The target is the divalent-cation tolerance protein CutA.

Target sequence: MRGPGGSAGRDLVSEFVMVLCTAPSGGAAGIARALVEERLAACVNISTVRSYFVWEGKLAEEGEELMIIKSEKQMVESLTKRIKELHSYRVPEIIVLSISEGDEAYLRWLDESVG

Starting binder sequence: MKTTLKFDLPDGSTITVTLHDDDTATARMRGHEVTVTFEPDDDPDVKAALAALAAIAEVRRSS

This is the structural model for those sequences.
Amino acid sequence: MRGPGGSAGRDLVSEFVMVLCTAPSGGAAGIARALVEERLAACVNISTVRSYFVWEGKLAEEGEELMIIKSEKQMVESLTKRIKELHSYRVPEIIVLSISEGDEAYLRWLDESVG
Amino acid sequence: MKTTLKFDLPDGSTITVTLHDDDTATARMRGHEVTVTFEPDDDPDVKAALAALAAIAEVRRSS
């Protein structure tokens, strides 16, 4: 993944975060691009999510996109503010997950993705 | 290989995720446990994120 100039070079496991946020179909790419270009995130994965529900007596299907944003704890405030500025939803749900423990192999893989 | 991660949320809650070799993951939060099945070759951080979300949803349903 991209982000070669943004890493501090001294990364502890407890400093990595995974931030999760949904967007309507087609809305995630612009946000993801901005976050990476502005060095607020090292990498953003975008996954599709489908919802099924009943609307006006008919089965409806709605697609959304899930952004899986890999960054550092110190960036969370700026990252969150930027998502809210770019997001089409008035109140987007943003879930911040700090990684406190993990197997060394996974953490090494994650560190390589961020840095 | 079995991979275990621990995520901390800002409210002090924790989620423990175990990525299994059989394309499933188990996530545990506040005494609730969910198992999610993935497509082969999904990225581990995608699997971890989706399992964590499933646990959050289960806790919210039980609240």
């Amino acid at each position: 993944m991209r982000g070669p100039g943004g890493s501090a070079g001294r990364d502890l496991v407890s400093e990595f975060v995974m931030v999760l946020c949904t967007a309507p179909s087609g809305g995630a790419a612009g946000i993801a691009r901005a976050l990476v270009e502005e060095r607020l995130a090292a990498c953003v994965n975008i996954s599709t999510v489908r919802s099924y529900f009943v609307w006006e007596g008919k089965l409806a299907e709605e697609g959304e996109e899930l952004m899986i944003i890999k960054s550092e704890k110190q960036m969370v405030e700026s990252l969150t503010k930027r998502i809210k500025e770019l997001h089409s939803y008035r109140v987007p749900e943003i879930i911040v997950l700090s990684i406190s423990e993990g197997d060394e192999a996974y953490l090494r893989w994650l560190d390589e993705s961020v840095g | 290989m079995k991979t275990t991660l621990k995520f901390d949320l800002p409210d002090g809650s924790t989620i423990t995720v175990t990525l299994h070799d059989d394309d499933t993951a188990t996530a545990r939060m506040r005494g609730h446990e969910v198992t999610v099945t993935f497509e082969p070759d999904d990225d581990p951080d995608v699997k971890a994120a989706l399992a964590a979300l499933a646990a959050i949803a289960e806790v919210r349903r039980s609240s």

All structures and binding outcomes here are computed predictions, not laboratory measurements.

## Variant 1: Thr16Asp + Pro44Asp

The binder mutations Thr16Asp + Pro44Asp rank about level with the starting design, which remains the parent sequence, the best design so far. Position 16, on the second strand, makes no stable target contact with either side chain. Pro44, in the helix, rests against target Tyr106 and Trp109, while Asp44 keeps only Tyr106.

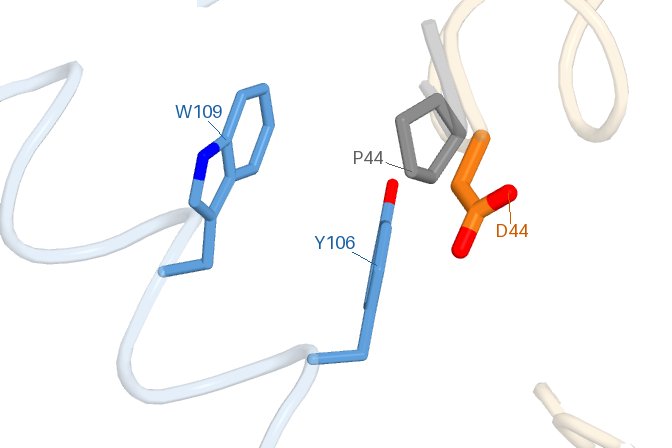
Pro44Asp beside target Tyr106 and Trp109, with the old side chain gray, the new one orange and target residues blue. Here and below, any dashes link polar atoms that lie close in one sampled model; a bond that most other predictions lack is treated as absent in the text.

## Variant 2: Ile15Lys + Ile56Leu

Ile15Lys + Ile56Leu is strongly disfavored by the calculation. In the parent, Ile15 grazes target Leu97 and Ile56 packs against target Ile95; the variant cannot be placed reliably. A charge near nonpolar surface or altered branching at position 56 could be responsible.

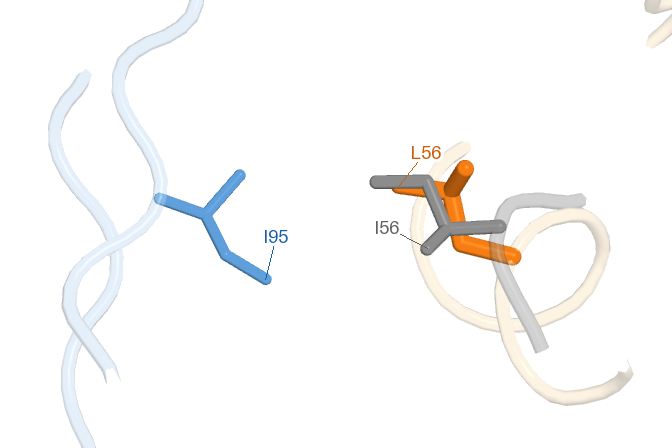
Ile56Leu near target Ile95, with the variant overlaid on the parent's pose.

## Variant 3: Ala52Trp

Ala52Trp is predicted to bind much more weakly. Ala52, on the helix, lightly touches target Leu97, and with tryptophan no dependable binding arrangement emerges. The indole ring is probably too large for the space between helix and target sheet.

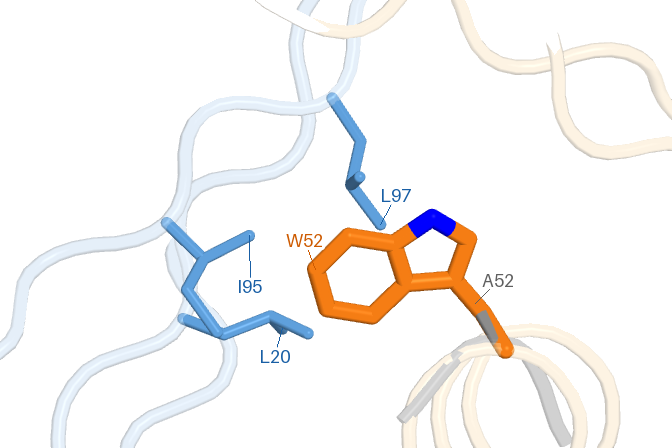
Ala52Trp overlaid on the parent's pose, among target Leu20, Ile95 and Leu97.

## Variant 4: Pro10Gln + Leu50His

Pro10Gln + Leu50His ranks better and becomes the parent sequence. Loop residue Pro10 only brushes target Val96, whereas Gln10 packs against it. On the helix, Leu50 skims target Leu66, while His50 lies against both Leu66 and Ser47 and hydrogen-bonds to the serine. Histidine plausibly suits this mixed polar and nonpolar patch, but either mutation could supply the gain.

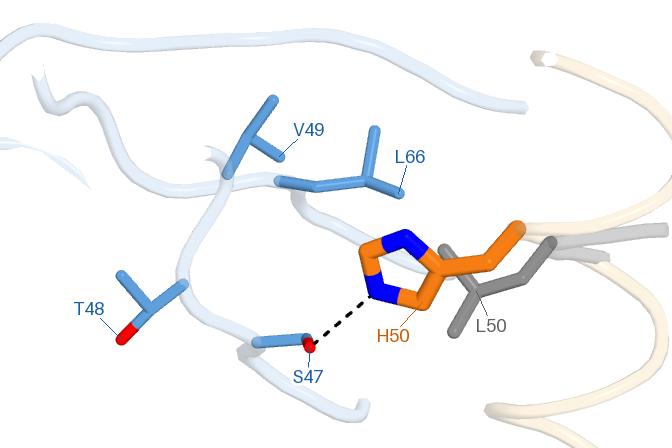
Leu50His with target Ser47, Thr48, Val49 and Leu66.

## Variant 5: Pro44Arg

Pro44Arg leaves the ranking essentially unchanged and is not kept. In the current parent, Pro44 has no persistent target contact. Arginine reaches target Tyr106, but this added contact appears to count for little.

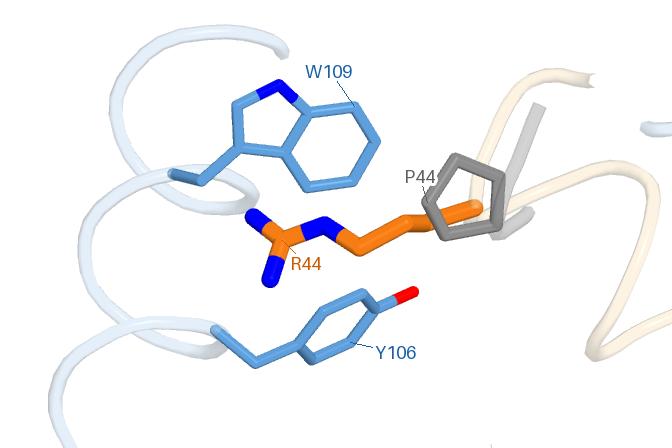
Pro44Arg beside target Tyr106 and Trp109.

## Variant 6: Leu5His

The calculation disfavors Leu5His. Leu5, on the first strand, packs against target Tyr106, whereas histidine finds no stable partner. Binder Lys6 also loses its backbone hydrogen bond with target Glu101, and binder Gln10 its packing against target Val96. A more polar residue here may unsettle the strand.

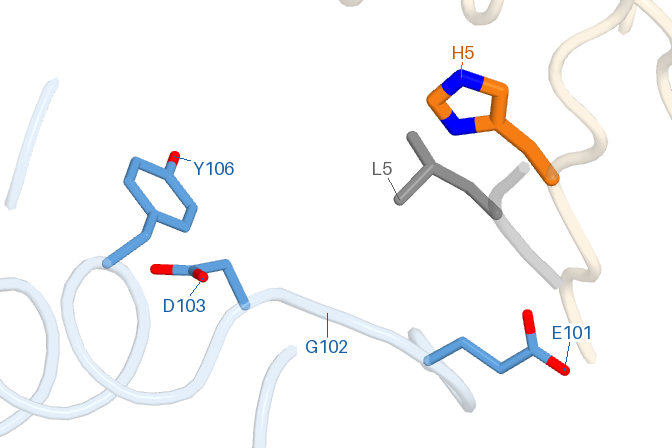
Leu5His with target Glu101, Gly102, Asp103 and Tyr106.

## Variant 7: Thr4His + Ala49Pro

With Thr4His + Ala49Pro, predicted binding is about the same, and the parent stands. Thr4 only skirts target residues 101 to 103, while His4 makes backbone hydrogen bonds with target Asp103. Pro49 retains alanine's contact with target Ile68 and adds Met18 and Leu20. The contacts do not explain the lack of gain, though proline's usual cost within a helix may contribute.

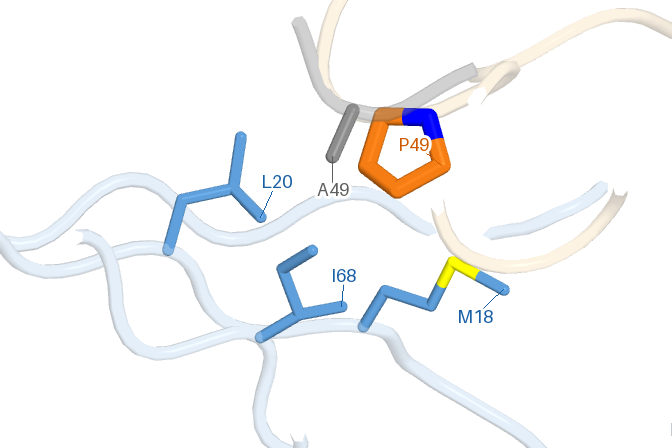
Ala49Pro among target Met18, Leu20 and Ile68.

## Variant 8: Asp8Glu + Pro44Arg

Asp8Glu + Pro44Arg ranks alongside the parent and is set aside. Glu8 preserves the backbone pairing with target Ser98 but loses aspartate's hydrogen bond to target Ser100. Arg44 again reaches target Tyr106, where proline has no lasting contact.

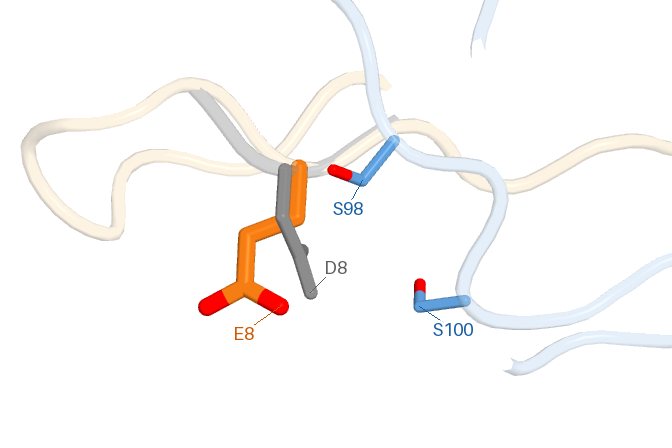
Asp8Glu beside target Ser98 and Ser100.

## Variant 9: Leu5Met + Asp8Glu

Leu5Met + Asp8Glu is neither favored nor disfavored, so the parent stays. Methionine, nonpolar like leucine, maintains the packing against target Tyr106. Glu8 again pairs with target Ser98 without bonding to Ser100, suggesting that the latter bond is dispensable.

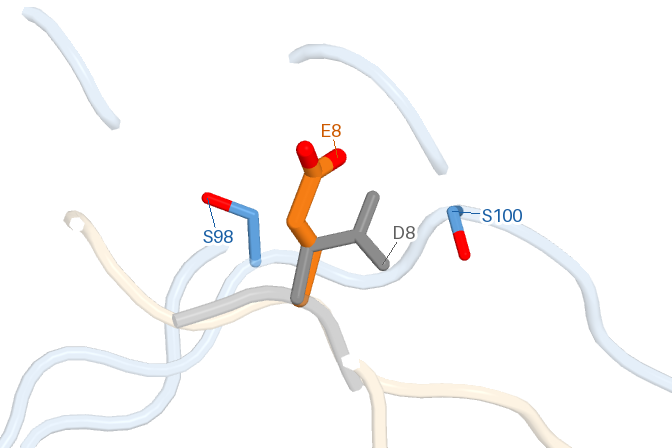
Asp8Glu with target Ser98 and Ser100.

## Variant 10: Phe7His + Gln10Phe

Phe7His + Gln10Phe ranks far worse. Phe7 spans target Leu97 and Ile99, but His7 holds only Leu97, and Phe10 loses glutamine's contact with target Val96. A polar ring probably covers the aliphatic patch less well, although the two mutations share the suspicion.

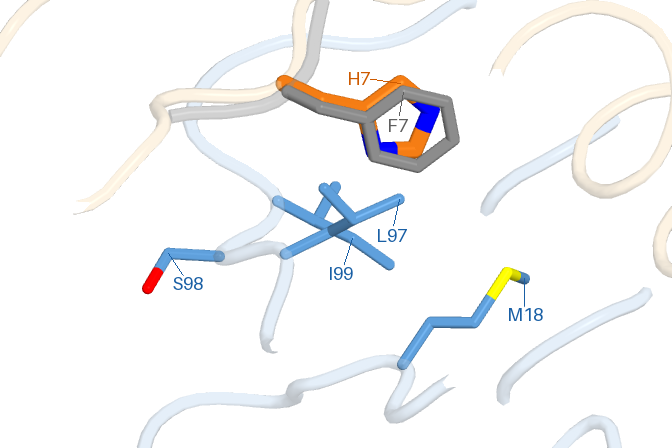
Phe7His with target Met18, Leu97, Ser98 and Ile99.

## Variant 11: Phe7Met

Phe7Met is predicted to bind about as tightly as the parent and is not adopted. Methionine keeps the contact with target Leu97 and trades target Ile99 for Met18. Position 7 seems to need hydrophobic bulk more than an aromatic ring.

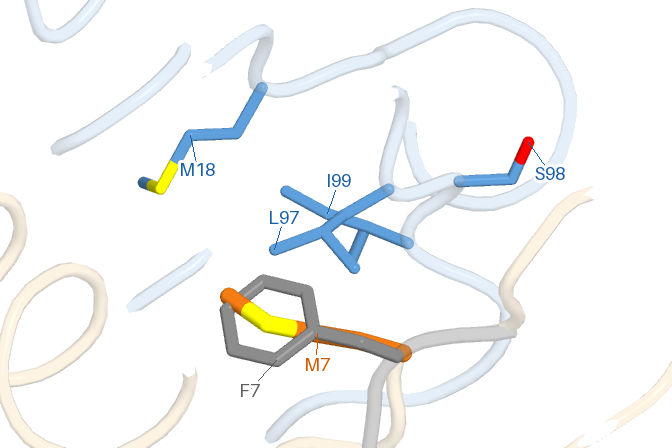
Phe7Met with target Met18, Leu97, Ser98 and Ile99.

## Variant 12: Arg60Tyr

Weaker binding is predicted for Arg60Tyr. Arg60, late in the helix, forms a salt bridge with target Glu93, whereas uncharged tyrosine makes no lasting contact. Losing the charge pair is the likely cause, though binder Gln10 also stops packing against target Val96.

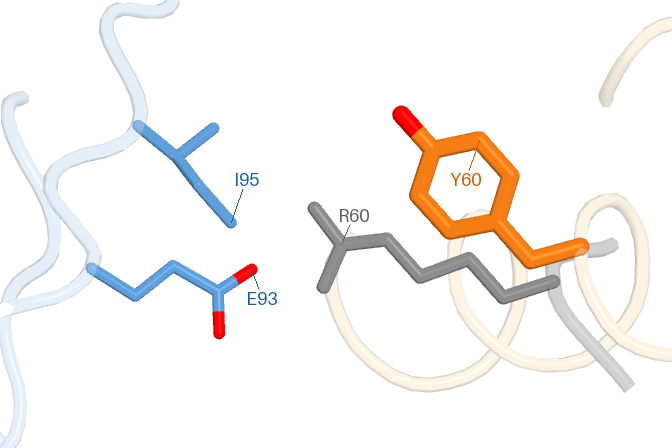
Arg60Tyr near target Glu93 and Ile95.

## Variant 13: Leu5Met + Pro44Arg

Leu5Met + Pro44Arg makes little difference to the ranking, and neither is kept. Here Met5 gives up leucine's packing against target Tyr106 and merely grazes Glu101, while position 44, previously free, brushes target Asp103. Both side chains contact Tyr106 in earlier variants, so their placement seems uncertain.

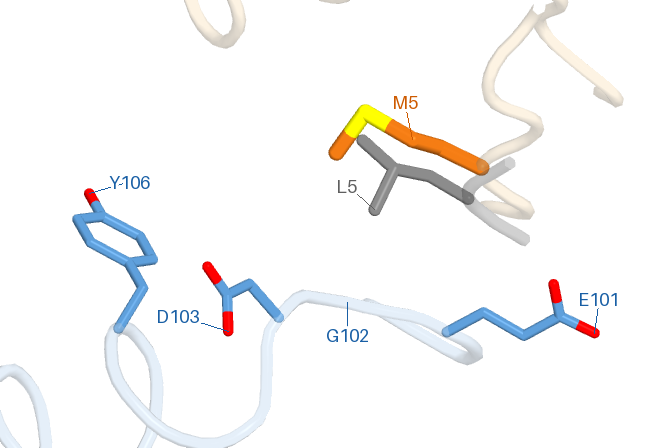
Leu5Met with target Glu101, Gly102, Asp103 and Tyr106.

## Variant 14: Phe7Gln + Asp8Trp

The calculation heavily disfavors Phe7Gln + Asp8Trp. In the parent, Phe7 covers target Leu97 and Ile99, and Asp8 bonds to target Ser98 and Ser100. The variant gives no trustworthy complex to compare. Lost hydrophobicity at position 7 would fit the earlier results, but the bulky Trp8 may also matter.

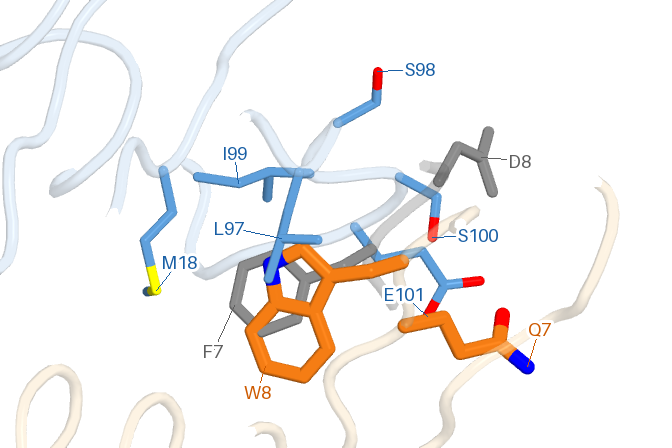
Phe7Gln + Asp8Trp overlaid on the parent's pose, with target Met18 and Leu97 through Glu101.

## Variant 15: Asp45Met + His50Asn

Asp45Met + His50Asn ranks worse. Asp45 forms a salt bridge with target Lys70 and a hydrogen bond to target Tyr106; methionine replaces these with packing against target Met18, Ile68, Lys70 and Leu110. Asn50 loses histidine's hydrogen bond and only skims target Ser47, Val49 and Leu66. The new packing apparently fails to offset the combined losses.

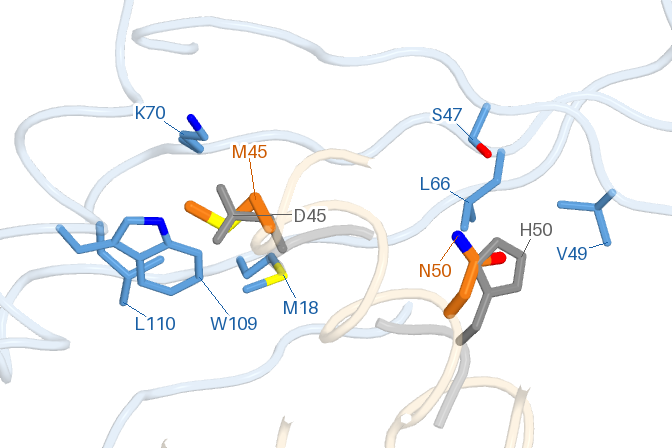
Asp45Met + His50Asn with target residues including Met18, Ser47, Leu66, Lys70 and Leu110.

## Variant 16: Ala48Ile + Ala52Val

Ala48Ile + Ala52Val is predicted to bind more tightly and becomes the parent sequence. Ala48 has no stable contact, but Ile48 reaches target Met18 and Tyr106. Val52 turns alanine's light touch on target Leu97 into packing against Leu20 and Leu97. Moderate nonpolar growth probably fills gaps, where tryptophan at position 52 may overfill one. Neither mutation is tested alone.

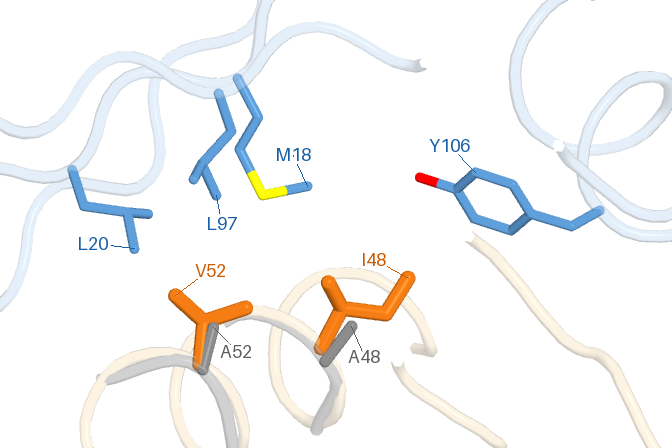
Ala48Ile + Ala52Val among target Met18, Leu20, Leu97 and Tyr106.

## Variant 17: Leu5Val

Leu5Val is favored by the calculation and is carried forward. Valine keeps leucine's contact with target Tyr106 and adds Ile99 and Gly102, although binder Asp8 loses a hydrogen bond to target Ser98. Valine is nonpolar, like leucine and methionine, and its β-branched shape suits strands, which may help seat this one.

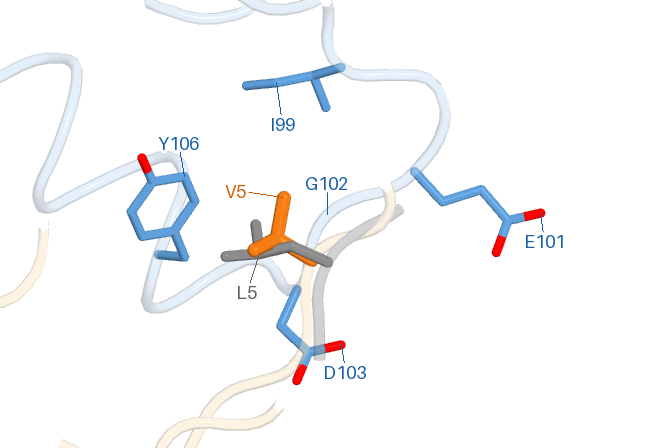
Leu5Val with target Ile99, Glu101, Gly102, Asp103 and Tyr106.

## What CutA wants from a binder

The best design carries Leu5Val + Pro10Gln + Ala48Ile + Leu50His + Ala52Val. It ranks far better than the start, and its interface is predicted with confidence.

Final binder sequence: MKTTVKFDLQDGSTITVTLHDDDTATARMRGHEVTVTFEPDDDPDVKIAHAVLAAIAEVRRSS

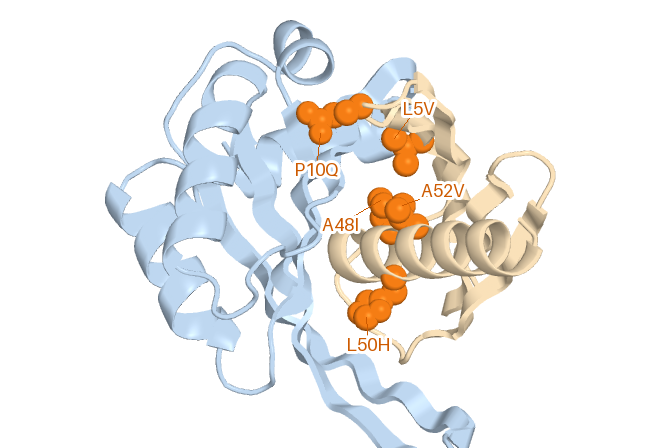
The final complex, with the target pale blue, the binder pale orange and side chains that differ from the start as orange spheres.

The predictions favor a binder strand whose residues 4, 6 and 8 pair through the backbone with the target's Ser98 to Asp103 segment. Between them, nonpolar side chains do best: valine at 5 against target Ile99 and Tyr106, and phenylalanine or methionine at 7 over target Leu97.

On the binder helix, they favor medium-sized aliphatic residues, with Ile48, Val52, Leu53 and Ile56 covering target Met18, Leu20, Leu66, Ile95 and Leu97. Polar partners border this core: binder Asp45 with target Lys70, binder Arg60 with target Glu93, and binder His50, gained together with Gln10, with target Ser47.

Changes at binder position 44 appear to offer little. The calculations argue against tryptophan at 52, histidine at 5 and removing the salt bridge at 60. On the weaker evidence of paired mutations, they also disfavor polar residues at 7, Ile15Lys + Ile56Leu, and giving up the polar contacts at 45 and 50.